# Side chains at the interface of a minibinder and a STAS domain

The surface covered by this binder was a mostly helical patch on a STAS domain protein from Planctomycetaceae. Aromatic and aliphatic side chains formed its middle, with a largely basic rim on one side and threonines, a serine and a loop histidine on the other. The 73-residue minibinder met it with its second and third helices and the loop between them.

Target sequence: MPVAPQITNLDQATVVALGPDYKNITEEIVGSASNVLMTAAANEQPNLVLDFADIEFFGSSFIEVLFRVWKRLQQRGGRFALANVSTYCHEVLKTTHLDSIWPVCATVDDAARVLKTPV

Starting binder sequence: MSEKEELRAEARAVFDEGRREGVSSEELVRRIQRILFKEMSESDEMVKIIFAVYKEFVEEIDAMEKAAKAAAQ

Co-folded model of the target and the binder:
Amino acid sequence: MPVAPQITNLDQATVVALGPDYKNITEEIVGSASNVLMTAAANEQPNLVLDFADIEFFGSSFIEVLFRVWKRLQQRGGRFALANVSTYCHEVLKTTHLDSIWPVCATVDDAARVLKTPV
Amino acid sequence: MSEKEELRAEARAVFDEGRREGVSSEELVRRIQRILFKEMSESDEMVKIIFAVYKEFVEEIDAMEKAAKAAAQ
């Protein structure tokens, strides 16, 4: 049975887990990942955490998606954080220096906590 | 001038000022982020343009950092 992406509501953030079908976010599936994330970004709760636990690889198209999601959240007064980011994926984010803007936390709970604190 | 060229020129001015001040690469990136990411646009096209310009400057800053480290070896 395939595992659909999960959108979970916490008090301080919407949490998105794309699931094992998104282990490698290639050009073929980046559009569906974008659709899931943009749907979650429209949630009543404007803060969003992307859980990277199942994500092992992504390309520059996905970074552009994350940037778009972030801008959409900002327009609604919300913030964007990443959780469970592997060392490899974190190094990819460092290439664009976006890890200095988006909190990268060890766990979803830590990310949600960070988003609760005003910047 | 196109919107992309205007953004590039604005970021270039910030970059050149930071270089004259002798600020770190990390501070240059932060200043580029501040000037380019201040716009709150829903347009997919504008978001792509902003990110494309941002990548140009990040790549330039990273190349300068690598060259400086190589020269110091």

Nothing here was measured: the structures were computed, and each effect on binding was a judgment drawn from how a prediction model rated the interface. Every variant was built on, and compared with, the best design up to that point, called the template.

## Helix 3 beside target Thr96 and Leu98

Tyr54Gln was predicted to bind far worse than the starting design. The binder's Tyr54 had lain against target Thr96 and Leu98 and hydrogen-bonded to the Thr96 backbone. With glutamine the model found no reliable binding arrangement. Glutamine can form hydrogen bonds, but it is shorter and lacks a ring, so it probably could not supply both the reach and the packing.

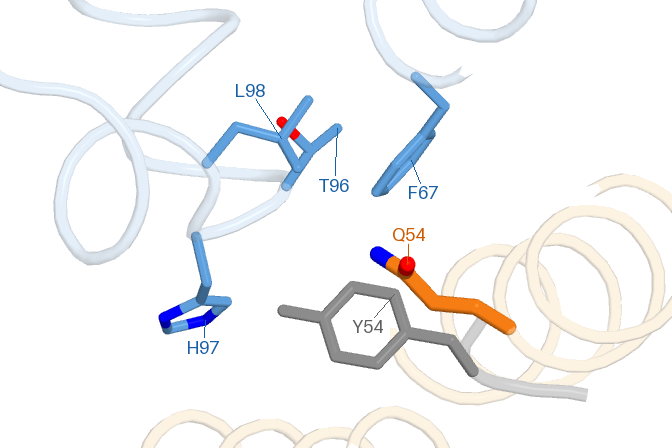
Tyr54Gln near target Phe67, Thr96, His97 and Leu98, with the old side chain in gray, the new one in orange and target residues in blue. Here and below, any dashes link polar atoms that lie close in one sampled model; a bond that most other predictions lack is treated as absent in the text.

Tyr54Arg was also expected to reduce affinity sharply, and again no trustworthy complex emerged. Arginine has length and hydrogen-bond donors, but a flexible, charged side chain is a plausible misfit next to target Leu98.

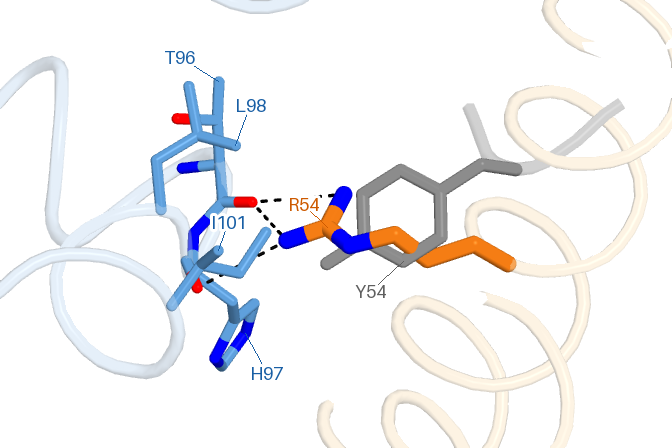
Tyr54Arg with target Thr96, His97, Leu98 and Ile101.

For Tyr54Phe, the predicted effect was strongly negative. The binder's placement became uncertain even though the ring remained and only the hydroxyl was gone. Together, these variants suggested that the site needed both features of tyrosine: a rigid ring against target Leu98 and a donor at its tip for the Thr96 backbone.

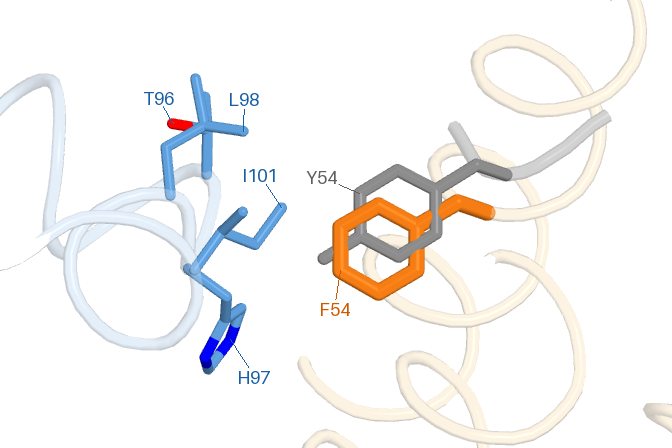
Tyr54Phe beside target Thr96, His97, Leu98 and Ile101.

## Helix 2, the loop and the target's aromatic center

Phe37Lys/Glu39Met/Tyr54Phe was predicted to destabilize the complex severely. In the template, binder Phe37 had nestled among target Phe67, Trp70, Leu98 and Ile101, and the backbone of binder Glu39 had bonded to target Lys71. The variant had no dependable docking position. A charge in that hydrophobic patch would likely be costly, but Tyr54Phe had done comparable damage alone, so the other substitutions could not be judged.

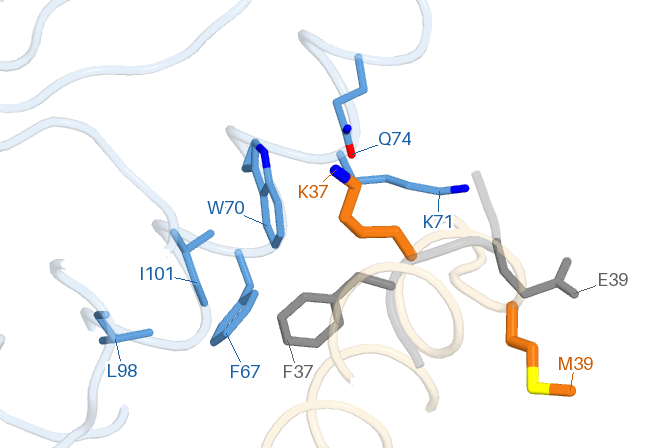
Phe37Lys and Glu39Met among target Phe67, Trp70, Lys71, Gln74, Leu98 and Ile101.

Phe37Leu on its own was predicted to bind better, and it became the template. Leucine kept the contacts with target Phe67 and Trp70 but no longer reached Leu98 or Ile101. The binder's loop adjusted as well: Met40 left target Gln74, met Phe67 and made a backbone hydrogen bond to Lys71, while binder Glu42 came against target Arg72. A smaller side chain that was still hydrophobic may have let the loop sit more closely.

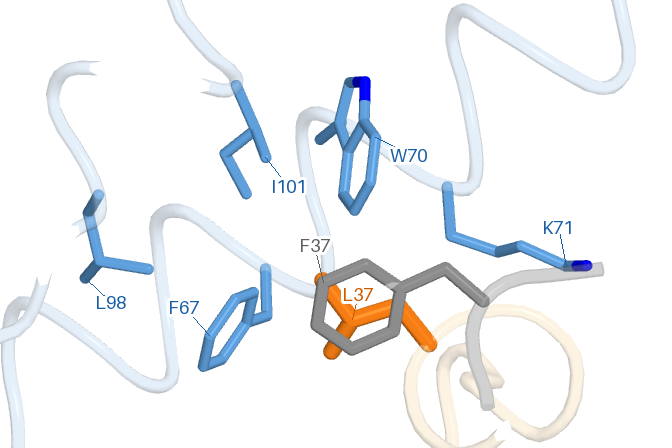
Phe37Leu with target Phe67, Trp70, Lys71, Leu98 and Ile101.

Ser41Asp was expected to reduce affinity and was dropped. The binder's serine had only grazed target Arg68 and Lys71, and the aspartate made no lasting contact despite those positive charges nearby. The contacts did not explain the loss.

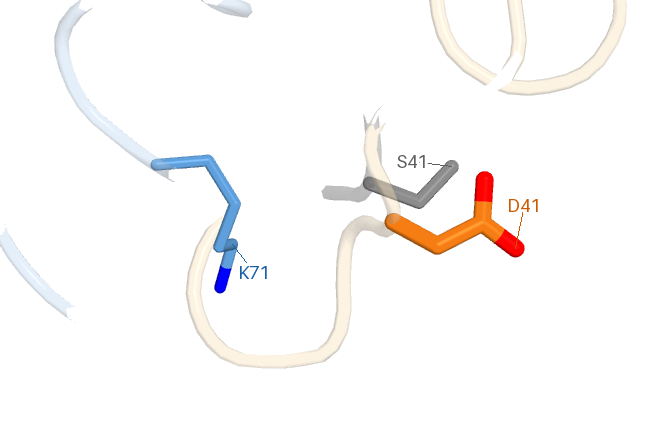
Ser41Asp and target Lys71.

Lys38Gln/Met40Phe/Glu42Lys left predicted binding about unchanged, so the template stayed. Binder position 38 remained marginal to target Lys71. Phe40 leaned on target Gln74, giving up methionine's contacts with Phe67 and Lys71, and Lys42 lost the salt bridge that glutamate had made with target Arg72.

Other interactions moved too. Binder Asp44 switched its salt bridge from target Arg68 to Arg72, binder Leu37 and Val47 engaged target Lys71, and binder Val47 and Lys48 let go of target Glu64. The gains may have offset the losses.

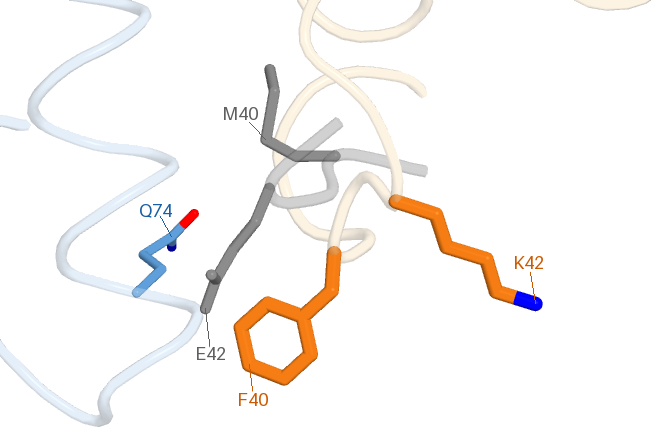
Glu42Lys and Met40Phe with target Gln74, the old binder laid onto the new pose.

Lys38Gly/Glu42Asp/Phe51His was predicted to stabilize the complex greatly, and all three substitutions were carried forward. Binder Gly38, like the lysine, only brushed target Lys71. Asp42 kept the salt bridge to target Arg72 and added contact with Lys71. In helix 3, His51 preserved phenylalanine's contacts with target Ser60, Ile63 and Phe67 while also touching and hydrogen-bonding to Glu64. Nearby, binder Met40 settled against target Trp70 and Lys71, and the backbone hydrogen bond to Lys71 passed from Met40 to Leu37.

Histidine seemed well suited to a spot bordered by both hydrophobic and acidic residues, and removing a lysine may have eased repulsion from the basic rim. None of the three was tried alone, however, so the credit belonged to the set.

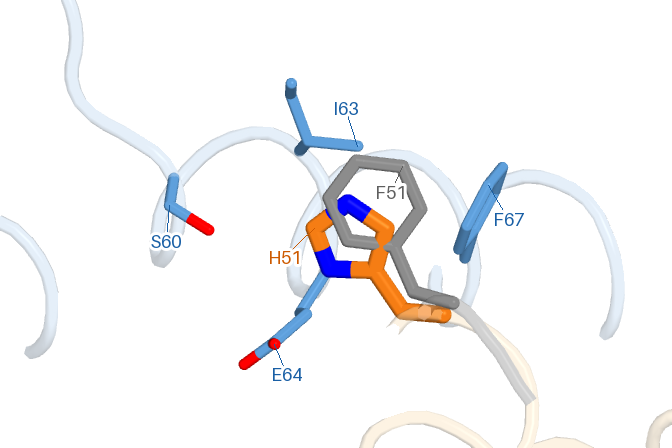
Phe51His with target Ser60, Ile63, Glu64 and Phe67.

Leu37Lys/Asp42Glu/Asp44Glu was expected to reduce affinity drastically. In the template, binder Leu37 had covered target Phe67 and Trp70, Asp42 had paired with Arg72, and Asp44 had rested on Arg68. The variant could not be placed with confidence. Both acidic positions kept their charge, and glutamate at 42 had been tolerated earlier, so lysine against the aromatic patch was the likeliest cause, though it was not isolated.

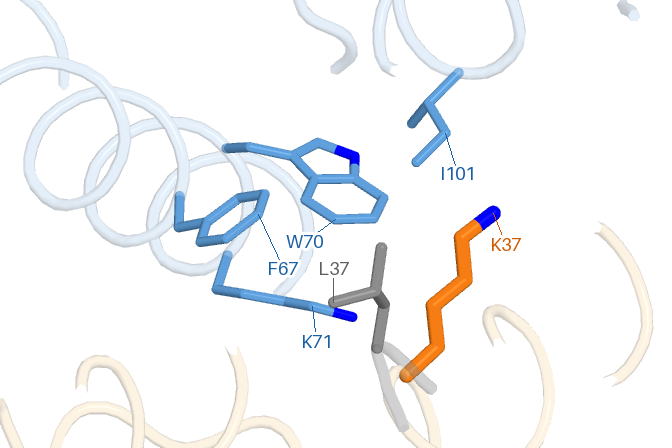
Leu37Lys with target Phe67, Trp70, Lys71 and Ile101, the variant laid onto the earlier design's pose.

## Around target His97 and along the charged rim

The predicted effect of Asp62Asn was positive, and it joined the template. The binder's aspartate had hydrogen-bonded to target His97. Asparagine kept that bond and added one to the backbone of target Thr95. An amide can donate a hydrogen bond to a backbone carbonyl, which a charged carboxylate cannot, and this probably accounted for the gain.

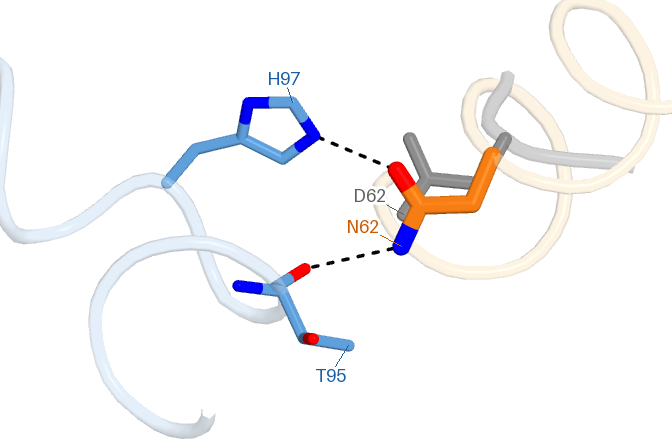
Asp62Asn with target Thr95 and His97.

Gln33Trp/Asp44Gln/Val47Lys was predicted to bind much worse. Binder Gln33 had hydrogen-bonded to target Ser100 and the His97 backbone while touching Ile101. Tryptophan lost those bonds and lay against Phe67, Trp70 and Ile101. Gln44 gave up the salt bridge to target Arg68, and Lys47 put a positive charge near that same arginine, where valine had fitted against target Glu64, Phe67 and Arg68.

The whole binder shifted. Its Glu26, Val29 and Arg30 reached target Ser100, while its Leu37 lost target Phe67 and its Met40 lost Trp70 and Lys71. Either the missing hydrogen bonds or the charge repulsion could have contributed.

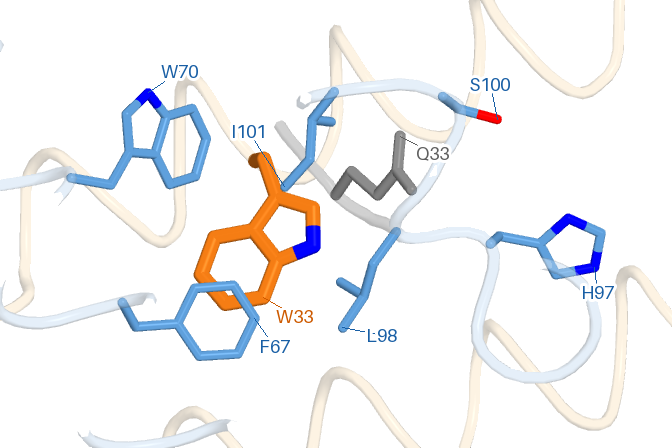
Gln33Trp with target Phe67, Trp70, His97, Leu98, Ser100 and Ile101.

Arg34Gln/Asp44Ala/Lys48Arg made no appreciable difference to predicted affinity and was not kept. Binder position 34 had no stable target contact either way. Ala44 still touched target Arg68 and Arg48 touched target Glu64, but both salt bridges were gone. Such peripheral ion pairs may contribute little because water competes for the charges.

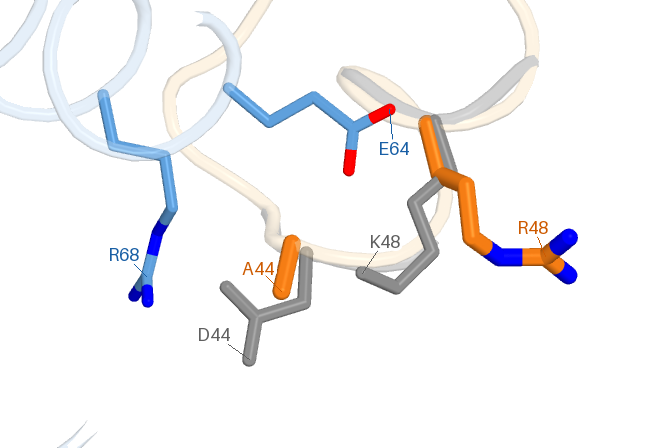
Asp44Ala and Lys48Arg with target Glu64 and Arg68.

Ser41Thr was predicted to bind about as well as the template, which was retained. The binder's serine had no consistent target contact by this stage, and threonine merely skimmed target Lys71, while binder Asp42 gained some packing against target Arg68. A small, neutral, polar residue thus seemed acceptable where aspartate had fared worse.

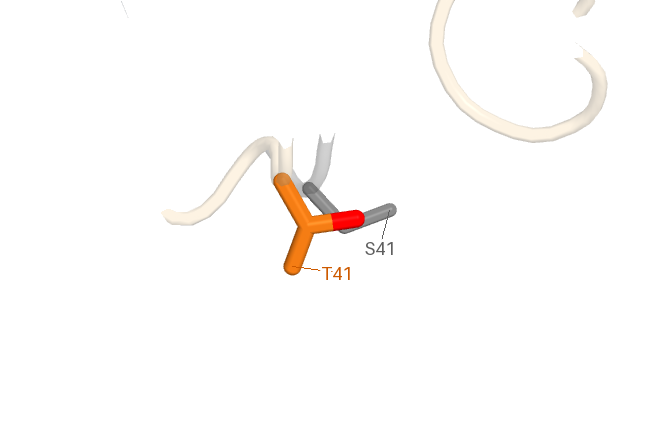
Ser41Thr, with no target residue close enough to be drawn.

Gln33Met/Asp42Lys/Tyr54Val was predicted to destabilize the complex heavily. Like tryptophan before it, binder Met33 traded hydrogen bonds with target His97 and Ser100 for hydrophobic contact with Phe67 and Trp70. Lys42 lost the aspartate's ties to target Arg68, Lys71 and Arg72, and Val54 no longer reached target Thr96 or Leu98. Binder Glu26 and Arg30 again met target Ser100, and binder Leu37 moved from target Phe67 toward Gln74. Losing the tyrosine might have been enough, given the earlier variants, but the blame could not be divided.

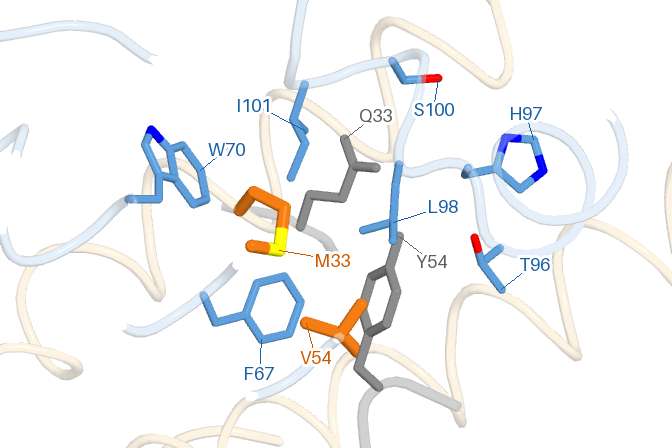
Gln33Met and Tyr54Val with target Phe67, Trp70, Thr96, His97, Leu98, Ser100 and Ile101.

## Helix 1 and the contact face of helix 3

Ala9Ile had a large negative predicted effect. Neither side chain at this helix 1 position held any contact with the target, yet the interface changed. Binder Gln33 lost its hydrogen bonds to target His97 and Ser100, and binder Leu37 lost target Phe67. Binder Glu26 and Val29 moved onto target Ser100, with Val29 also reaching Ile101. The bulkier, branched residue may have disturbed the packing of the binder's own helices and so displaced helix 2.

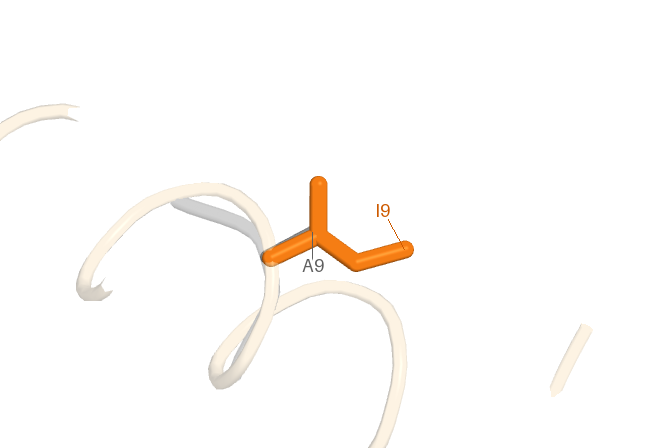
Ala9Ile, with the old binder laid onto the new pose and no target residue near enough to be drawn.

Val58Ile was expected to leave affinity essentially unchanged and was not adopted. Both binder side chains rested on target Thr96 and His97, so the extra carbon was accommodated without finding a new partner.

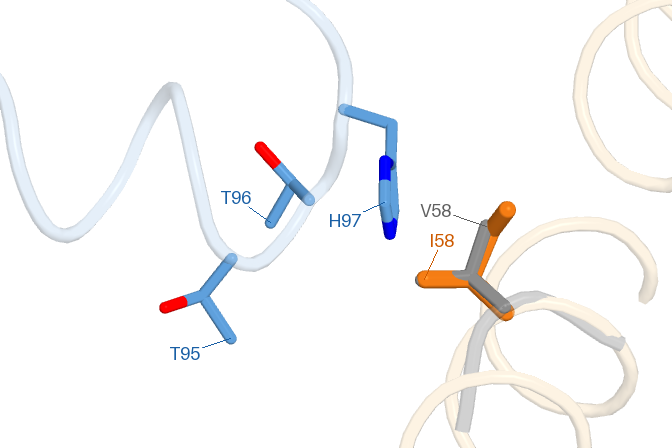
Val58Ile with target Thr95, Thr96 and His97.

Asp44Ala alone was predicted to be roughly neutral, and the template stood. Alanine stayed in contact with target Arg68 without the salt bridge, and binder Lys48 gained packing against target Glu64. This supported the idea that the charge at 44 was dispensable.

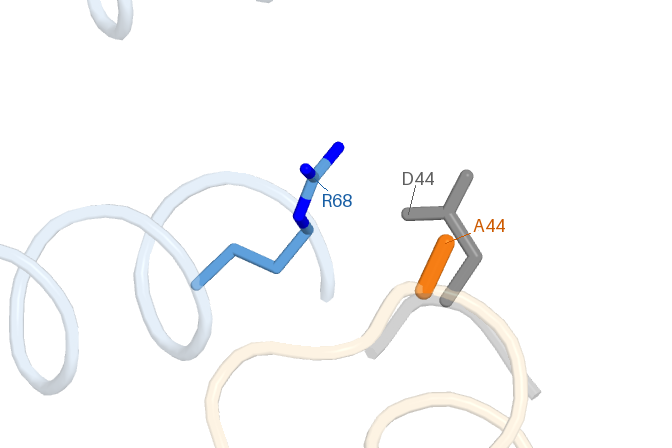
Asp44Ala with target Arg68.

With Lys48Arg alone, predicted binding again hardly moved, and lysine was kept. The binder's salt bridge to target Glu64 gave way to a glancing contact, suggesting that this ion pair also mattered little.

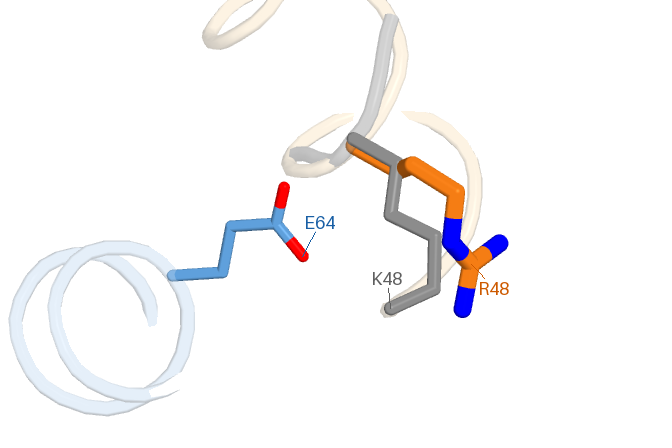
Lys48Arg with target Glu64.

## The complete interface

The best design overall was Phe37Leu/Lys38Gly/Glu42Asp/Phe51His/Asp62Asn. It was predicted to bind far better than the starting design, and its interface was modelled with confidence.

Final binder sequence: MSEKEELRAEARAVFDEGRREGVSSEELVRRIQRILLGEMSDSDEMVKIIHAVYKEFVEEINAMEKAAKAAAQ

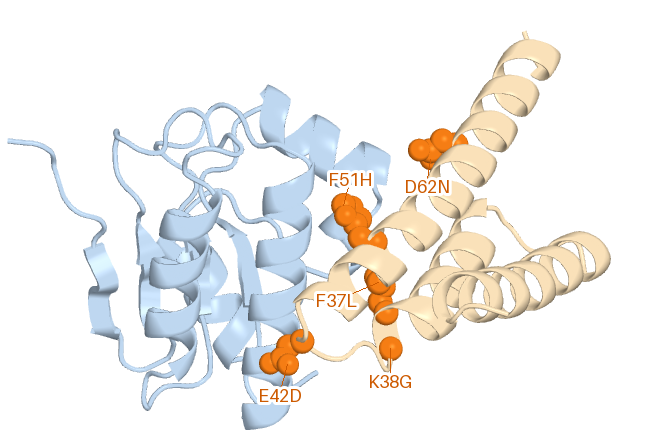
The whole final complex, with the target in pale blue, the binder in pale orange and side chains that differ from the start as orange spheres.

Against this target, the predictions favored a hydrophobic center flanked by well-placed hydrogen bonds. The clearest requirement was binder Tyr54, with its ring on target Leu98 and its hydroxyl at the Thr96 backbone. On the same side, asparagine was preferred to aspartate at binder position 62, linking target Thr95 and His97, and valine or isoleucine served at 58. Binder Gln33 looked worth keeping, since each variant that lost its bonds to target His97 and Ser100 was predicted to bind much worse, although it was never substituted alone.

Over target Phe67 and Trp70, the predictions preferred leucine to phenylalanine at binder position 37, with Met40 alongside and Val47 against Phe67. Binder Gly38, Asp42 and His51 were favored as a group, offering a minimal residue by target Lys71, an acid for Arg72 and a polar ring for Glu64. The salt bridges from binder positions 44 and 48 appeared optional.

The predictions argued against replacing binder Tyr54, placing aspartate at 41, or adding bulk at 9, even though that position lay away from the target. With less certainty, because these changes came only in combinations, they also disfavored lysine at binder position 37 or 47 and large hydrophobic residues at 33.